The target is a NUDIX hydrolase from Actinomycetes.

Target sequence: MDPVHAVPAPSVFVTVAQPTDDGRLLVGRMAPSTAAPGRWQLPGGTIEPTQRSGTTLDMDELRRHAAKELAEEVGRDVPAEDPELWMVTRGDKGNVGLHFRTRPCPADTLTEQYTALVCAESAQGRTPELDRIAFIRSNADVAGLGGRIADFLSVLAARHAATGTTGQAYVREAVDVGQARRRP

Starting nanobody, numbered sequentially along the chain: QVQLQESGGGLVQAGGSLRLSCAASEHTSSAYFFGWFRQAPGKEREFVAAIGRYTGNTYYADSVKGRFTISRDNAKRTQYLQMSSLKPEDTAVYYCAAGEPTPHHPFQVPYDYWGQGTQVTVSS

The two are predicted to dock like this:
């Protein structure tokens, strides 16, 4: 097999920033059964290659995917048109993150919905993809989570703190995450 | 000193209906869910229904779906269980509860507050 002819496309993933009405942001910890056990991140998932077959990204499909990930991982149902593209990131390995943002929701409501999801999945013998949630306000809170942190999380937490709960809908520029700065 | 008090239990013929009520004497602090459980003689206590404090979403055991309806009046700190199409296998002591349910933890029921129970007997 000639590796010169096998150039992999960068992976694309979607996350959902779920703010609270008091200026925090929902984060979750990956369960032991997942590929990244114990890592704190936003709810989300990878876009399958067949979803990108030969056409430009369909924003309505991406919004639906974001809403689906939020429902499946946190138990939060939002209308498919509610998530708005908020940030785009590029990680150390070239993977591209499409980070959507939804309308604020009280933390108590989110905690209730997540608890109900965990109970329902456990009743059916399934393990939740996120085994814990937390609410962060800024990068200072990210440091306090403990364990591993997704490479995009600090950048998104900083942008969330700067933007507030009424936030900007979109960031058009890719932001490199997890990279050491060239110099101070 | 929160007390939960059930009422409305009794004897009913199969196919009949009953409405259980459960009132709290005080605020149930940080409860996320309000629920009903039941226990038949010689069996483990089992989940029946729950309603979420903040969403109002309802949850039912498969054995009662379509027959039982849970509701709650938060201002009165009272939850209700409307039971219809009752069967002899619904015979049990019914308990109301408030807290954070984790119905599949192997060694505990995670609700913080429990009522004393009310007997429901369904005759054939």
């Amino acid at each position: 097999m000639d590796p010169v002819h096998a150039v992999p496309a960068p992976s694309v993933f979607v996350t959902v920033a779920q703010p609270t009405d008091d200026g925090r942001l929902l984060v979750g910890r990956m369960a032991p059964s997942t590929a990244a056990p114990g890592r704190w991140q936003l709810p989300g998932g990878t876009i399958e290659p067949t979803q990108r077959s030969g056409t430009t990204l369909d924003m309505d499909e991406l919004r639906r995917h974001a809403a689906k990930e939020l429902a499946e991982e946190v138990g939060r149902d939002v209308p498919a048109e509610d998530p708005e593209l908020w940030m785009v990131t590029r990680g150390d390995k070239g993977n591209v993150g499409l980070h959507f943002r939804t309308r604020p929701c009280p933390a108590d409501t989110l905690t209730e919905q997540y608890t109900a999801l965990v109970c329902a999945e456990s009743a059916q013998g399934r393990t939740p993809e996120l085994d814990r949630i937390a609410f962060i306000r800024s990068n200072a809170d990210v440091a306090g989570l403990g364990g591993r942190i997704a490479d995009f999380l600090s950048v998104l937490a900083a942008r969330h703190a700067a933007t507030g709960t009424t936030g900007q809908a979109y960031v058009r520029e890719a932001v490199d995450v997890g990279q050491a700065r060239r110099r101070p | 000193q929160v007390q939960l008090q059930e009422s409305g239990g009794g004897l009913v013929q199969a196919g009949g209906s009953l409405r259980l009520s459960c009132a709290a004497s005080e605020h149930t602090s940080s409860a996320y869910f309000f629920g009903w459980f039941r226990q038949a003689p010689g069996k483990e206590r089992e989940f029946v229904a729950a309603i979420g404090r903040y969403t109002g979403n309802t949850y039912y055991a498969d054995s009662v779906k379509g027959r039982f309806t849970i509701s709650r009046d938060n201002a009165k700190r009272t939850q209700y269980l409307q039971m219809s199409s009752l069967k002899p296998e619904d015979t049990a002591v019914y308990y109301c509860a408030a807290g954070e349910p984790t119905p599949h933890h192997p060694f505990q029921v995670p609700y913080d507050y429990w009522g004393q129970g009310t007997q429901v007997t369904v005759s054939s």

All structures and binding effects described here are computed predictions, and none has been measured.

## Variant 1: Positions 33, 101, 107 and 110

The first variant combines Phe33Leu in CDR1 with Pro101Leu, Phe107Gly and Pro110Ile in CDR3. Phe33 rests against target Glu112, Thr115 and Ala116, Pro101 grazes target Thr115, and the other two make no lasting contact. The combination is predicted to bind more tightly than the starting design and becomes the reference, on which subsequent substitutions are made.

The pose shifts: Leu33 meets target Thr115, Ala116 and Cys119, Leu101 meets target Tyr114 and Thr115, and Gly107 forms a backbone-to-backbone hydrogen bond with target Asp131. Ile110 remains unengaged, while binder Tyr32, Pro106 and Val109 gain contacts. A closer fit of CDR3 probably helps, although no single substitution can be credited.

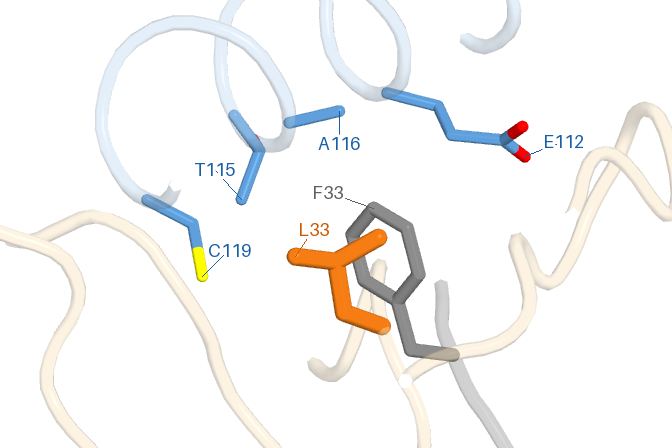
Phe33Leu, with the old side chain gray, the new one orange, and target Glu112, Thr115, Ala116 and Cys119 blue. Here and below, any dashes link polar atoms that lie close in one sampled model; the text follows the consensus of the predictions, so the two can differ.

## Variant 2: Position 54

Tyr54Lys replaces a CDR2 residue that lies against target Asp108 and Glu112 and hydrogen-bonds to the latter through its backbone. It is predicted to be severely damaging. No reliable pose emerges, suggesting that a flexible positive side chain cannot replace the ring's packing, even beside two acidic residues.

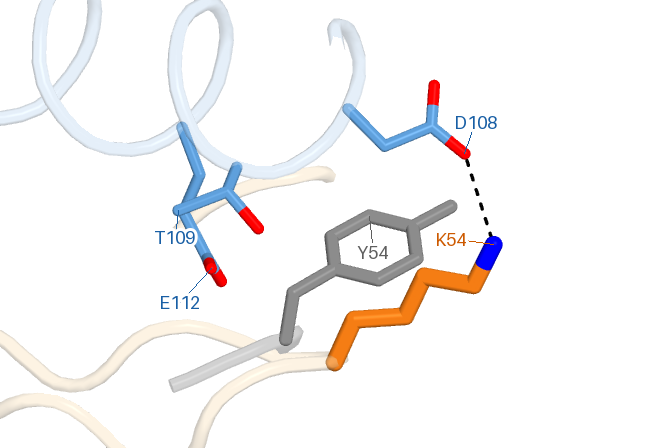
Tyr54Lys beside target Asp108, Thr109 and Glu112.

## Variant 3: Position 107

Gly107Asp adds an acidic side chain where the CDR3 backbone bonds to target Asp131. The variant is predicted to bind far more weakly. Asp107 touches target Thr127 and the backbone bond disappears, plausibly through crowding or repulsion between the two aspartates.

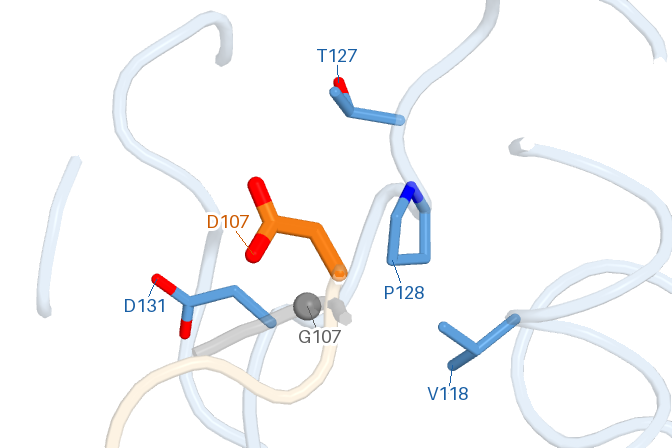
Gly107Asp with target Val118, Thr127, Pro128 and Asp131.

## Variant 4: Position 59

In CDR2, Tyr59Phe removes the hydroxyl from a ring that contacts target Ala116. This substitution is predicted to be damaging. Phe59 touches the same alanine, so the contacts leave the loss unexplained.

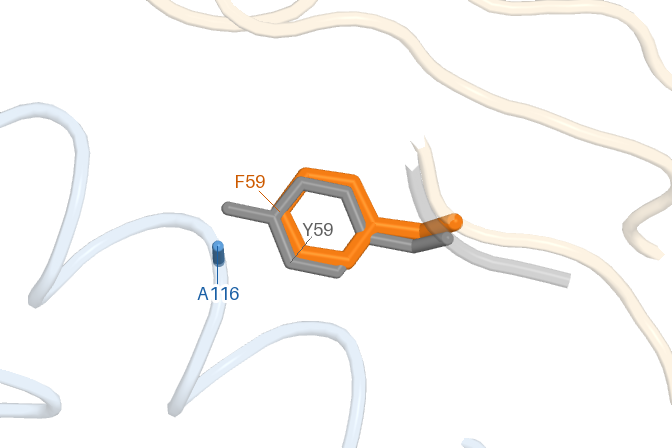
Tyr59Phe next to target Ala116.

## Variant 5: Position 103

Pro103Asp alters a CDR3 residue that only brushes target Arg132. The change is predicted to be advantageous and is carried into the reference. Asp103 forms a salt bridge with that arginine, and turning a marginal contact into a charge pair is the likely source of the gain.

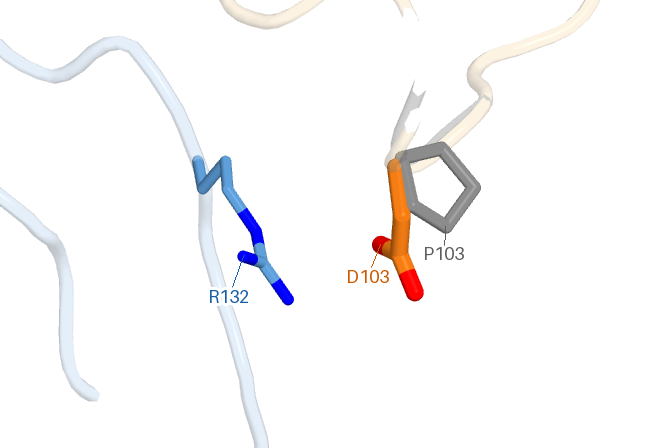
Pro103Asp next to target Arg132.

## Variant 6: Positions 32, 52, 53 and 107

Tyr32Leu, Gly52Val, Arg53Tyr and Gly107Tyr are introduced together. In CDR1, Tyr32 hydrogen-bonds to target Asp108 and also lies against Thr111, Glu112 and Thr115. In CDR2, Gly52 skims target Glu112, to which the Arg53 backbone bonds, while Gly107 pairs with target Asp131.

Binding is predicted to be much weaker, and the model finds no dependable placement. Losing the tyrosine's contacts and enlarging two glycines could each contribute, but their effects cannot be separated.

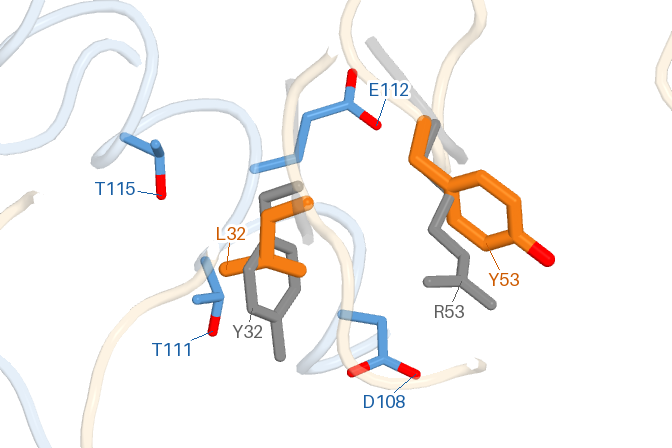
Tyr32Leu and Arg53Tyr, overlaid on the reference pose, with target Asp108, Thr111, Glu112 and Thr115.

## Variant 7: Position 109

Val109Gly removes a CDR3 side chain seated among the target's helical residues Thr115, Val118 and Cys119. The removal is predicted to be highly damaging. The pose becomes uncertain, probably because glycine gives up nonpolar packing and loosens the loop.

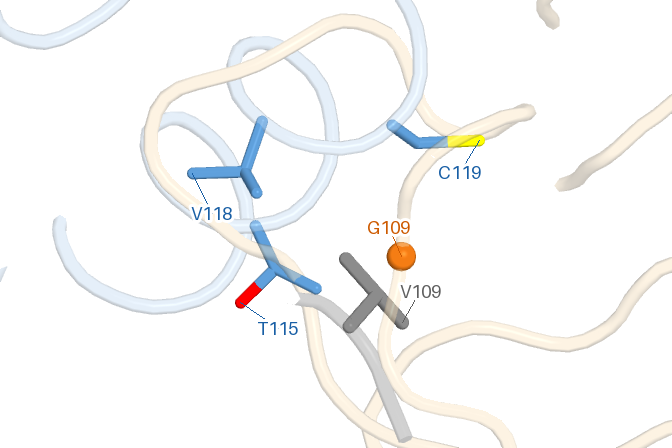
Val109Gly, overlaid on the reference pose, with target Thr115, Val118 and Cys119.

## Variant 8: Positions 32, 52, 57 and 107

This variant carries Tyr32His, Gly52Glu, Asn57Thr and Gly107Val. Tyr32 spans the target helix from Asp108 to Thr115, Gly52 borders target Glu112, and Gly107 bonds to target Asp131, whereas Asn57 in CDR2 has no stable partner. The set is predicted to bind far more weakly, with no well-defined complex. Among several possible causes, Glu52 may repel target Glu112 and Val107 may obstruct the backbone pairing.

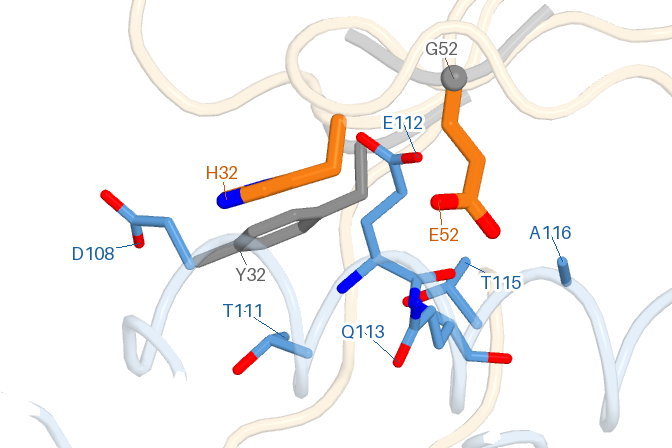
Tyr32His and Gly52Glu, overlaid on the reference pose, with target residues including Asp108, Glu112 and Thr115.

## Variant 9: Position 109

Val109Leu lengthens the side chain that contacts target Thr115, Val118 and Cys119. Weaker binding is predicted. Leu109 retains two of these partners but loses target Val118, which suggests that the site suits valine's compact, branched shape better than added hydrophobic bulk.

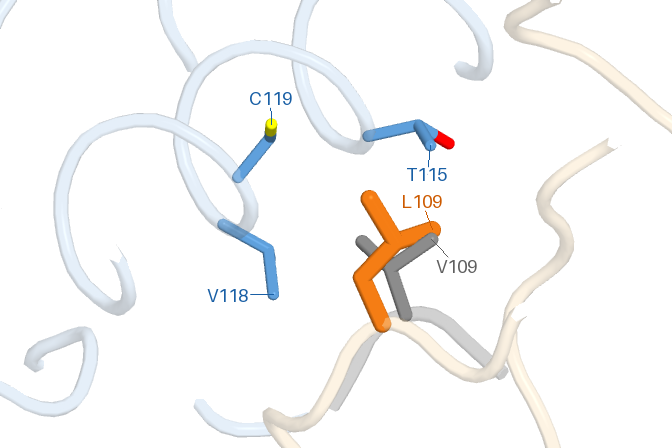
Val109Leu with target Thr115, Val118 and Cys119.

## Variant 10: Position 54

Tyr54Ala trims away the ring lying against target Asp108 and Glu112. The substitution is predicted to be damaging. Ala54 keeps both contacts and the backbone hydrogen bond, and binder Arg53 gains a salt bridge to target Asp108. These apparently do not compensate for the ring's broader surface.

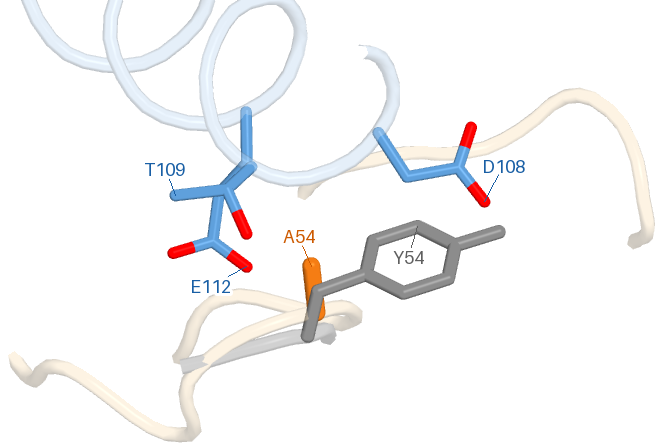
Tyr54Ala beside target Asp108, Thr109 and Glu112.

## Variant 11: Positions 32, 103, 106 and 107

Tyr32Leu is combined with Asp103Asn, Pro106Glu and Gly107Lys in CDR3. Tyr32 bonds to target Asp108 and covers the adjoining helix, Asp103 pairs with target Arg132, Pro106 rests on target Asp131 and Arg132, and Gly107 bonds to target Asp131. Together, the substitutions are predicted to be strongly damaging.

Leu32 retains only target Thr111 and Glu112, Asn103 touches target Arg132 without a salt bridge, and Lys107 has no stable contact. Binder Leu33 and Val109 also lose packing. Glu106 gains salt bridges to target Arg29 and Arg132, and binder Gln108 and Ile110 add contacts, but the losses appear to outweigh these gains.

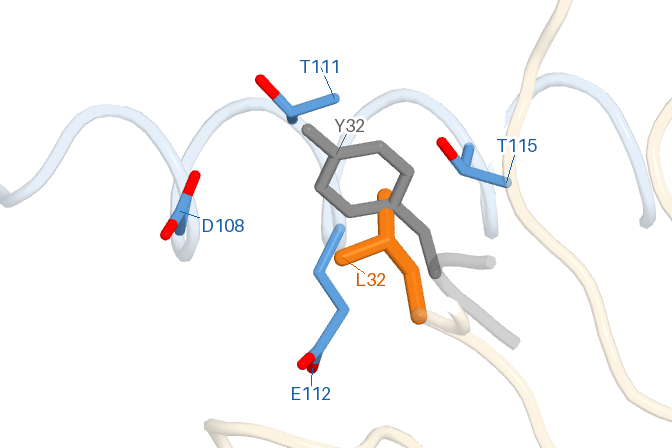
Tyr32Leu with target Asp108, Thr111, Glu112 and Thr115.

## Variant 12: Positions 32, 33, 59 and 101

Tyr32Lys, Leu33Trp, Tyr59Phe and Leu101Arg all alter residues facing the target helix. Tyr32 bonds to its Asp108, Leu33 covers its Thr115, Ala116 and Cys119, Tyr59 meets its Ala116, and Leu101 its Tyr114 and Thr115. The variant is predicted to bind much more weakly and cannot be placed with confidence. Tyr59Phe is unfavorable alone, and added charge and bulk may disrupt the packing further.

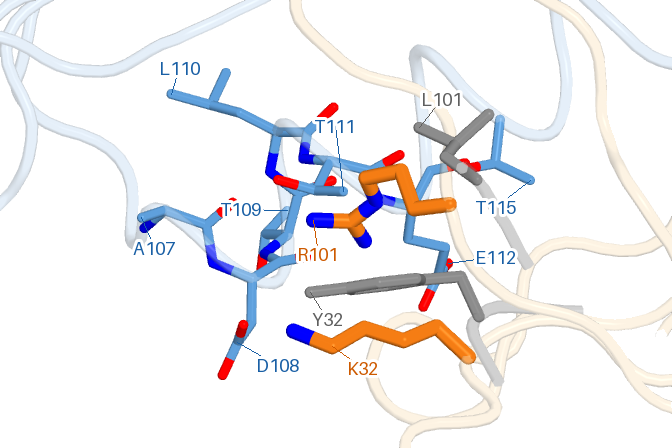
Leu101Arg and Tyr32Lys, overlaid on the reference pose, with target residues including Asp108, Thr111, Glu112 and Thr115.

## Variant 13: Position 111

Tyr111Met replaces a CDR3 residue in only marginal contact with target Cys119. It is predicted to be severely damaging. Met111 has no lasting contact, and binder Leu33 loses target Cys119, although binder Tyr54 gains a hydrogen bond to target Asp108. The tyrosine may brace the binding loops, since its direct contact hardly explains so large an effect.

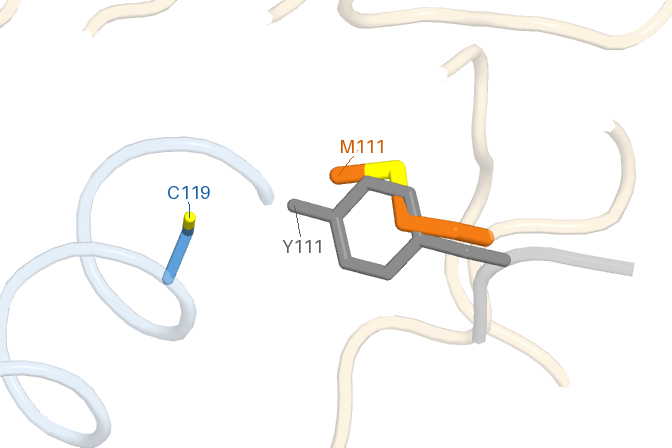
Tyr111Met with target Cys119.

## Variant 14: Position 59

Tyr59Leu exchanges the ring on target Ala116 for a smaller aliphatic side chain. Predicted to bind more tightly, this variant becomes the reference. Leu59 contacts target Cys119 and Ala120, one helical turn further along, and binder Tyr54 gains a hydrogen bond to target Asp108. Because phenylalanine also lacks the hydroxyl yet fares worse, the benefit probably comes from leucine's shape.

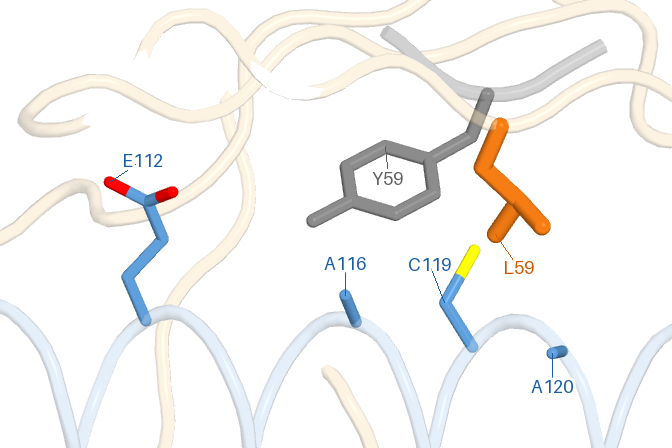
Tyr59Leu with target Glu112, Ala116, Cys119 and Ala120.

## Variant 15: Position 52

Gly52Asn adds a polar side chain where CDR2 lightly touches target Glu112. The variant is predicted to bind far more weakly and yields no trustworthy pose. A side chain here may crowd the interface or distort the loop through which binder residues 53 to 55 hydrogen-bond to that glutamate.

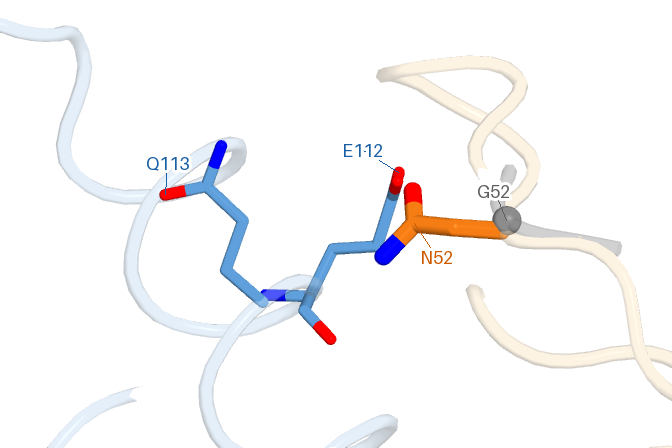
Gly52Asn, overlaid on the reference pose, with target Glu112 and Gln113.

## The final design and the target's preferences

The best design is variant 14, which carries Phe33Leu, Tyr59Leu, Pro101Leu, Pro103Asp, Phe107Gly and Pro110Ile. It is predicted to bind far more tightly than the starting nanobody, through a confidently modelled interface.

Final sequence: QVQLQESGGGLVQAGGSLRLSCAASEHTSSAYLFGWFRQAPGKEREFVAAIGRYTGNTLYADSVKGRFTISRDNAKRTQYLQMSSLKPEDTAVYYCAAGELTDHHPGQVIYDYWGQGTQVTVSS

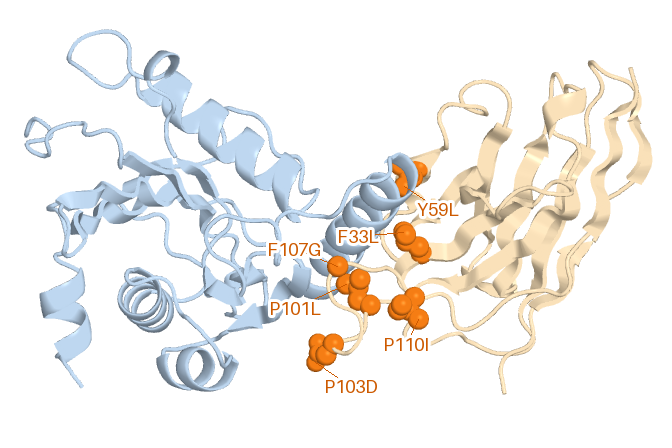
The final complex, with the target pale blue, the binder pale orange and the substituted side chains as orange spheres.

At the acidic end of the target helix, around Asp108 and Glu112, the predictions favor tyrosines at binder positions 32 and 54, with hydrogen bonds from the CDR2 backbone and Thr55. Further along, from target Tyr114 to Ala123, they favor closely fitted nonpolar residues: leucines at 33, 59 and 101 and valine at 109, accompanied by framework Phe47. On the target strand, they favor Asp103 opposite Arg132 and the Gly107 backbone against Asp131, with binder Pro106 alongside.

The predictions argue against adding side chains at binder positions 52 and 107, resizing Val109, or replacing Tyr54 or Tyr111, despite the latter's slight contact. The case for Tyr32 is less direct, as it changes only in combinations. New charge pairs appear most useful when existing packing and backbone hydrogen bonds are preserved.